Mutating a minibinder against GrdX

The target is the GrdX protein from Fretibacterium.

Target sequence: MKNNTVLVSNNEELCQRVREGRFVKGSSLDVLLSVRNSVHLGSHLLTHPLCGNLRPYQQPFRSVLIREFPGELVDLDSLSMIENAVAVYKSCEGRLLFPEDLETHRRADYAFIDGELMRESLERYGLLSASAVLVPAPLHSLSKGGDSQ

Starting binder sequence: SFEEEIEKLIEKIEKYAKSVEKYSKEENEKILKEFIKELKDILEKYGVDPDYVPDLQMILKSIAKTGDPKGFKHFANFLPDIVREIIKEYEQ

Predicted structure:
């Protein structure tokens, strides 16, 4: 059976660059709630949902790798970790940065950093090739041939 | 004071961020490593837990593998935001 490894993230550009990205529009907390739903359906966490020691209010993006196992029992370790992560983010809910509220250049900086934080895990689980460049394109200005949309 | 030393570091990083394209990838990596070391030294001097410094080191290592000046610039723009949040935590 082929593993269904998926990136769950509110980082749209990262989701578009990886093999299996699941974009969640919204805050970092919205991502964690989506991951929690998947864990209740049998998915396992492949990365820690808090990932590192950066505080929830120091970045607007949250990226989590999961492995989906449709129809399997709930993985209790995954459940424990995701519930703790949700609790941490809810405690900071009034301080969370929302990607859509940031200036374009700041959003691009944070989106890039999120991708670099996740790069080793993405490569390990086959979602990103080792040669991939993660620098996001500027909003509104990039199209093929220079046309704006 | 802690705030004064952190603000001076921020000024250095912001000035550097405007000049990233002038440096080689090896120079950019070295400069940013030195900023991270200065941050760590300031945190330790004032008893602030440097628990996210390893994250910063890991990010820089990842960026340096590609060596693209855009990556170094993103990181240089990111650092002041992180460093400013530390001041807020220290004052609490």
């Amino acid at each position: 059976m082929k593993n269904n490894t998926v990136l769950v993230s509110n980082n749209e550009e990262l989701c578009q660059r990886v093999r299996e990205g699941r974009f969640v529009k919204g805050s970092s907390l919205d991502v964690l709630l989506s991951v929690r739903n998947s864990v209740h359906l049998g998915s396992h966490l492949l990365t820690h949902p808090l990932c590192g020691n950066l505080r929830p209010y120091q970045q607007p993006f949250r990226s989590v790798l999961i492995r989906e196992f449709p129809g399997e029992l709930v993985d209790l370790d995954s459940l424990s970790m995701i519930e703790n992560a949700v609790a941490v983010y809810k405690s900071c809910e009034g301080r969370l940065l929302f990607p859509e509220d940031l200036e374009t250049h700041r959003r691009a900086d944070y989106a890039f950093i999120d991708g670099e934080l996740m790069r080793e895990s993405l490569e390990r689980y086959g979602l990103l090739s080792a040669s991939a460049v993660l620098v996001p394109a500027p909003l509104h200005s990039l199209s093929k041939g220079g046309d704006s949309q | 004071s802690f705030e004064e030393e952190i603000e001076k570091l921020i000024e250095k990083i912001e000035k550097y961020a405007k000049s990233v394209e002038k440096y080689s990838k090896e120079e950019n990596e070295k400069i940013l490593k030195e900023f991270i070391k200065e941050l760590k030294d300031i945190l330790e001097k004032y008893g602030v837990d440097p628990d996210y410094v390893p994250d910063l080191q890991m990010i820089l290592k990842s960026i340096a593998k590609t060596g693209d000046p855009k990556g170094f610039k993103h990181f240089a723009n990111f650092l002041p935001d992180i460093v400013r949040e530390i001041i807020k935590e220290y004052e609490q």

All structures here are predictions, and every effect on binding is computed from them rather than measured.

The first trial is F75Y, in binder helix 4, where the phenylalanine rests against target I113. The modelled interaction stays about the same, so the starting design remains the reference, the best design so far. Tyrosine keeps the I113 contact, and its added hydroxyl finds no partner on the target.

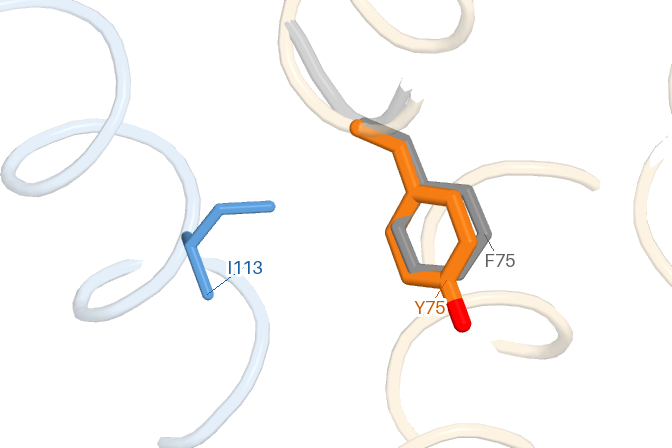
F75Y beside target I113, with the old side chain gray, the new one orange and target residues blue. Here and below, any dashes link polar atoms that lie close in one sampled model; the text counts only contacts that most of the models share.

Next comes G71V, also in helix 4, at a glycine that only grazes target F112 and V135. The modelled interaction gets much weaker, and the mutation is dropped. The complex can no longer be predicted reliably, perhaps because a branched side chain has no room here.

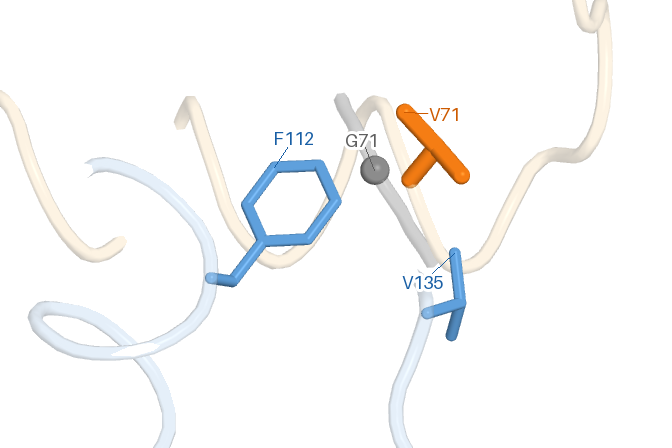
G71V with target F112 and V135.

I59D changes a helix 3 isoleucine lying against target I113 and L117. This greatly weakens the modelled interaction. No dependable binding arrangement emerges, probably because burying a charge against hydrophobic side chains costs it the surrounding water and offers nothing in return.

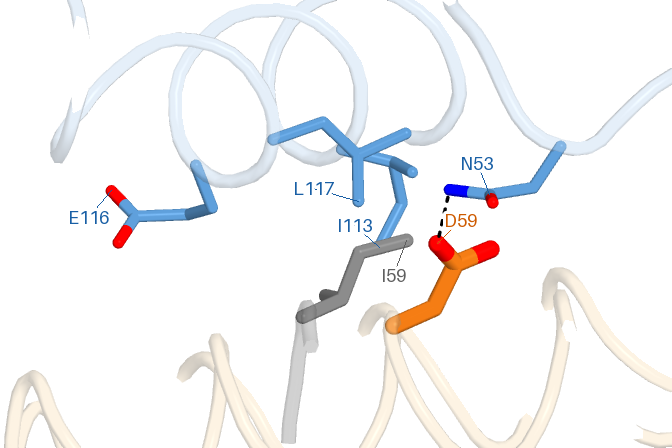
I59D with target N53, I113, E116 and L117.

S62V replaces a helix 3 serine that hydrogen-bonds to target E116 and R119. The modelled interaction is essentially unchanged, and the reference stands. Valine cannot make those bonds but still touches E116. The binder shifts and its M58 meets target L117, which may offset the loss.

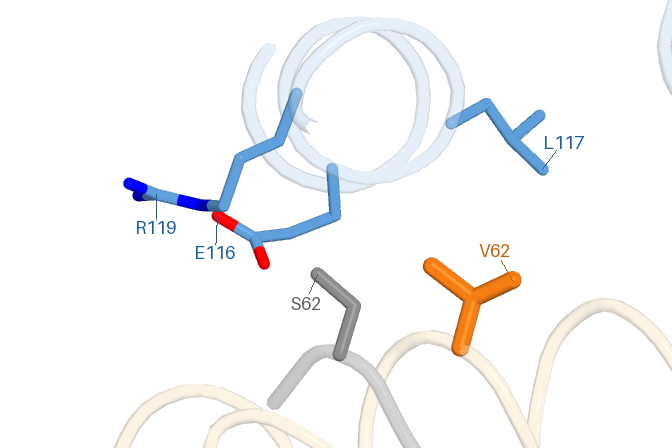
S62V with target E116, L117 and R119.

I59F returns to the isoleucine facing target I113 and L117. The modelled interaction weakens, and isoleucine stays. Phenylalanine touches L117 but loses I113, suggesting that this site needs the right shape as well as a hydrophobic side chain.

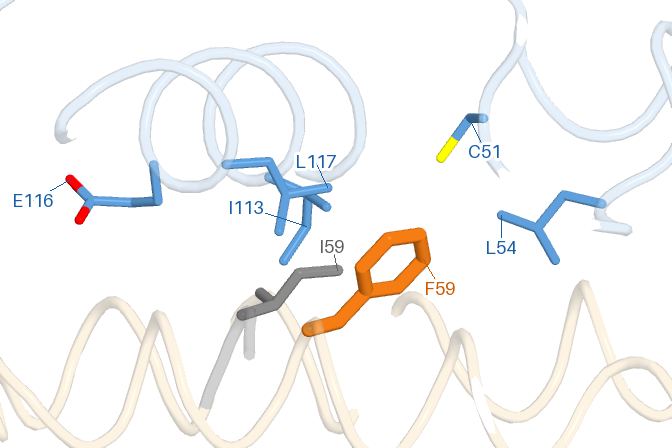
I59F with target C51, L54, I113, E116 and L117.

In F78M, the original helix 4 ring sits against target Y110 and I113. The result is a weaker modelled interaction, so the mutation is set aside. Methionine reaches the same residues, but the binder moves and its D51 loses hold of target N53. A flexible chain may seat the helix less firmly than a flat ring.

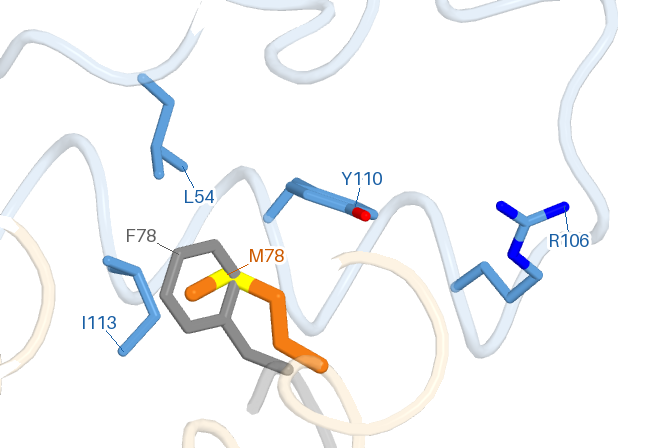
F78M with target L54, R106, Y110 and I113.

I82D alters a helix 4 isoleucine touching target L54 and Q58. The modelled interaction becomes far weaker. In a shifted arrangement, the aspartate hydrogen-bonds to target Y110, while binder D81 loses its own bond there. That polar contact apparently cannot replace the isoleucine's packing, and the reference is unchanged.

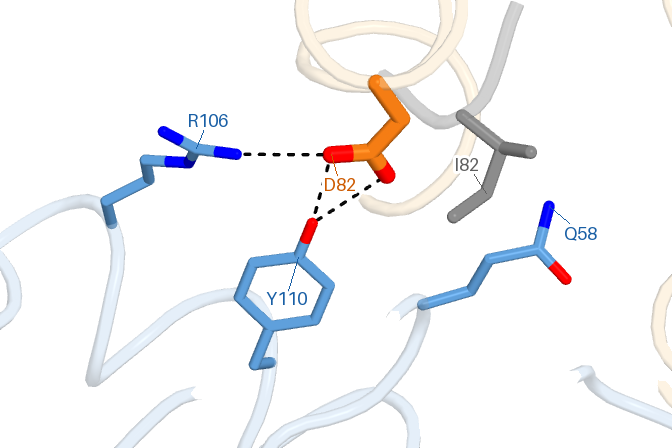
I82D with target Q58, R106 and Y110, the old binder laid onto the new pose.

H74M replaces a helix 4 histidine that hydrogen-bonds to target D109 and lies against D109 and F112. The modelled interaction gets stronger, and this design becomes the reference. Methionine gives up the hydrogen bond but touches target A108, D109, F112 and P136. Nearby, binder D68 meets target V135, and binder K70 bonds to the backbone of target P136. Filling this largely nonpolar patch seems worth more than the lost bond.

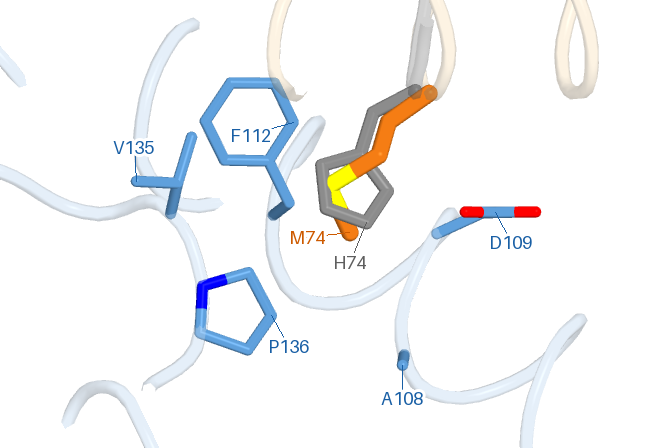
H74M with target A108, D109, F112, V135 and P136.

With M74 carried forward, E11K reverses a charge in helix 1, at a residue with no lasting target contact. The modelled interaction hardly changes, and glutamate is retained. Lysine does not engage the target either, which likely explains the indifference.

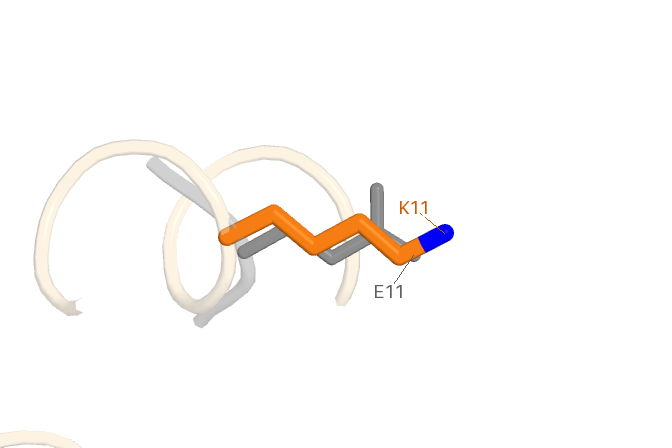
E11K, with no target residue near enough to draw.

M74W swaps the methionine touching target A108, D109, F112 and P136. A much weaker modelled interaction follows, and methionine stays. Tryptophan contacts only D109 and I113, the binder shifts, and binder S62 loses its bond to target E116. The rigid double ring is probably too bulky for a space that a slender chain can follow.

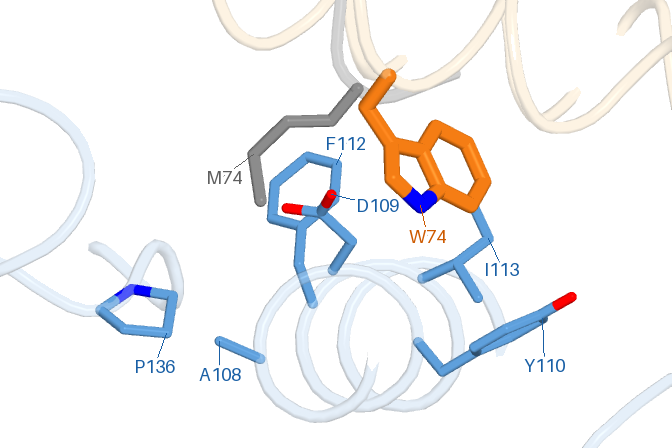
M74W with target A108, D109, Y110, F112, I113 and P136.

F78L revisits the ring against target Y110 and I113. The modelled interaction is weaker than that of the reference. Leucine keeps those neighbors and adds target D109, while binder M74 loses target A108. Together with F78M, this suggests that the aromatic ring fits better than an aliphatic chain, even one touching more residues.

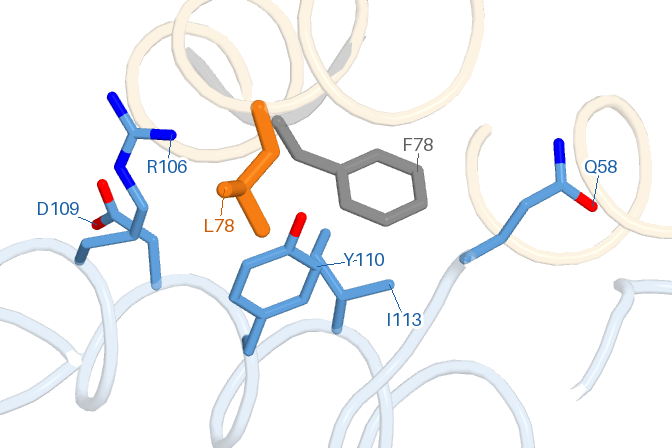
F78L with target Q58, R106, D109, Y110 and I113.

K22N removes a charge from helix 1, where the lysine makes no persistent contact with the target. The modelled interaction holds about level, so the reference stays. Asparagine likewise remains clear of the interface.

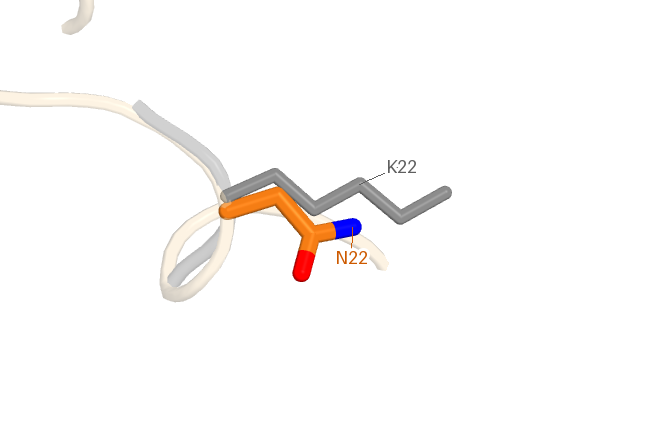
K22N, with no target residue close enough to show.

I63Y changes a helix 3 isoleucine nestled against target F112 and E116. The modelled interaction falls off sharply, and the mutation is discarded. The binder's placement becomes uncertain, so new contacts cannot be read, but the large ring plausibly overfills the space.

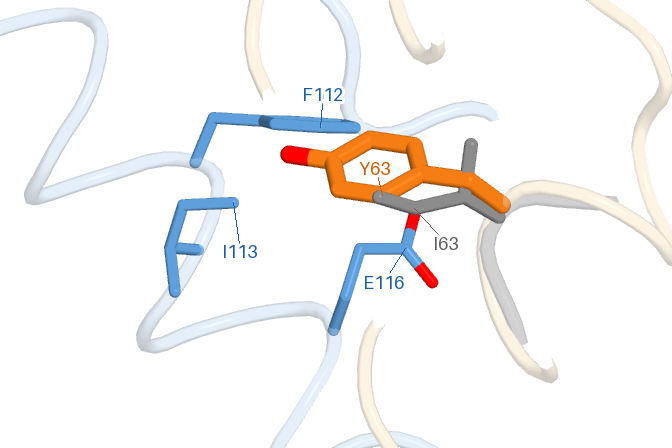
I63Y with target F112, I113 and E116, the variant laid onto the earlier design's pose.

G71A adds a methyl group to the glycine skimming target F112 and V135. The modelled interaction gets much weaker. Alanine presses against F112, while binder M74 loses target A108 and binder S62 packs less against target E116. Even a methyl may be enough to nudge the helices out of place.

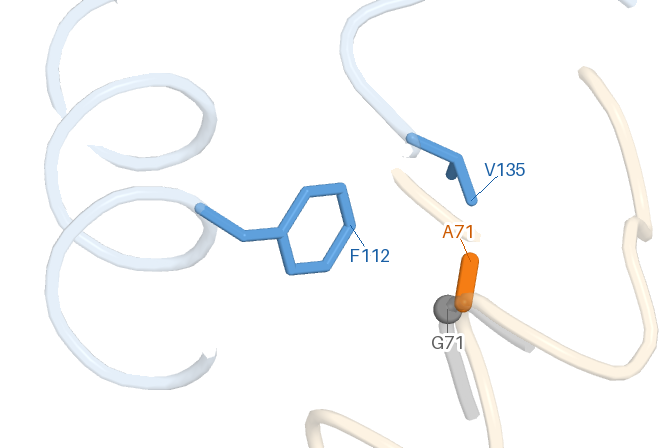
G71A with target F112 and V135.

G71D puts an aspartate at that same glycine, close to target F112 and V135. The modelled interaction is far weaker than the reference's. Aspartate meets F112, but binder D68, K70 and M74 lose contacts with target V135, P136 and A108, respectively. Since valine, alanine and aspartate all fare poorly, lack of space is a likelier common cause than charge. Glycine stays.

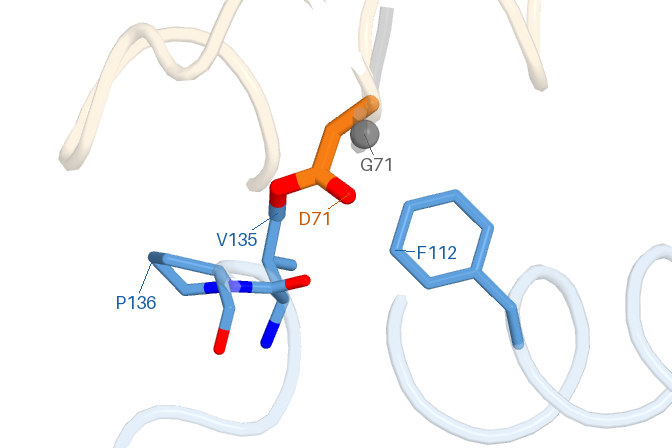
G71D with target F112, V135 and P136.

L56Q changes a helix 3 leucine that has no steady contact with the target. It weakens the modelled interaction greatly and is not kept. Glutamine makes no steady contact either, yet binder D55 and K70 lose bonds to the backbone of target L54 and P136. Direct contacts do not explain this; leucine may support the binder's own fold.

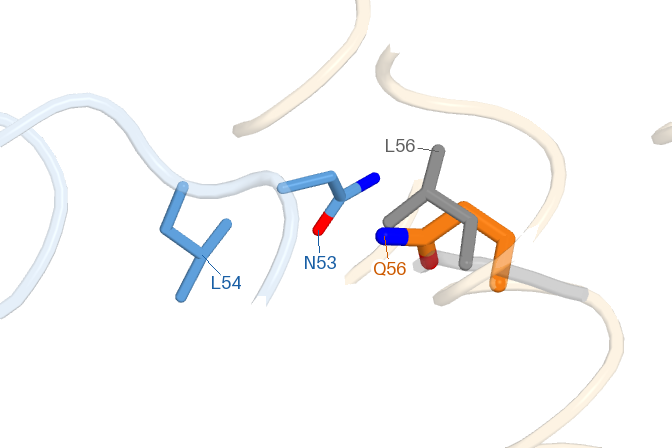
L56Q with target N53 and L54.

I63V shortens the isoleucine against target F112 and E116 by one carbon. The modelled interaction strengthens, making this the new reference. Valine keeps the same neighbors. Binder N77 gains a hydrogen bond to target D109, although binder D55 and S62 lose bonds to target L54 and R119. The contacts alone do not settle the reason, but a tight site favoring a smaller residue would also fit the I63Y result.

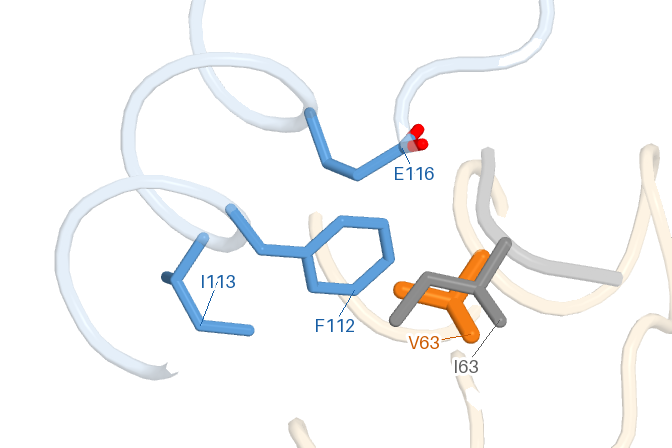
I63V with target F112, I113 and E116.

The best design overall carries H74M+I63V, and its confidently predicted interface gives a stronger modelled interaction than the start.

Final binder sequence: SFEEEIEKLIEKIEKYAKSVEKYSKEENEKILKEFIKELKDILEKYGVDPDYVPDLQMILKSVAKTGDPKGFKMFANFLPDIVREIIKEYEQ

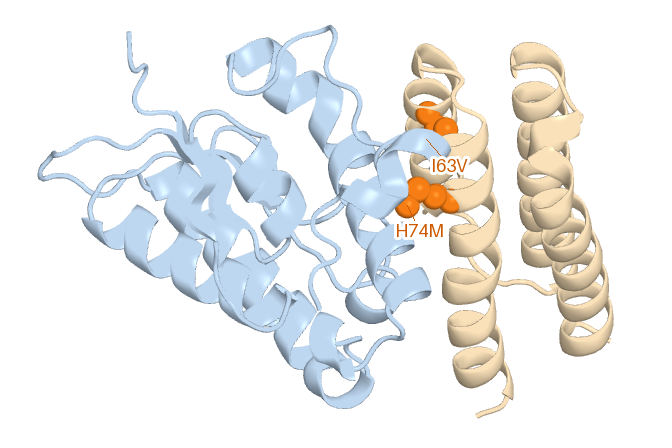
The final complex, with the target pale blue, the binder pale orange and the H74M+I63V side chains as orange spheres.

The predictions favor a binder whose helices 3 and 4 fit closely against the target surface running from A108 to L117. On the binder, they favor isoleucine at 59 against target I113 and L117, a small valine at 63 against target F112 and E116, and a flexible methionine at 74 reaching target A108 and P136. Binder position 78 does best with phenylalanine against target Y110 and I113, and 82 with isoleucine near target Q58. Binder G71 should stay glycine, and L56 should stay leucine despite making no steady target contact.

Polar contacts border this core: binder D51 pairs with target R55, D81 with target R106 and E85 with target R95, while binder D55 bonds to the backbone of target N53. These binder residues are not mutated here, so their individual worth is unknown. Binder position 62 tolerates valine, 75 tolerates tyrosine, and the helix 1 mutations make little difference.

The predictions argue against aspartate at binder positions 59 and 82, the larger rings tried at 59, 63 and 74, aliphatic replacements at 78, and any side chain at 71.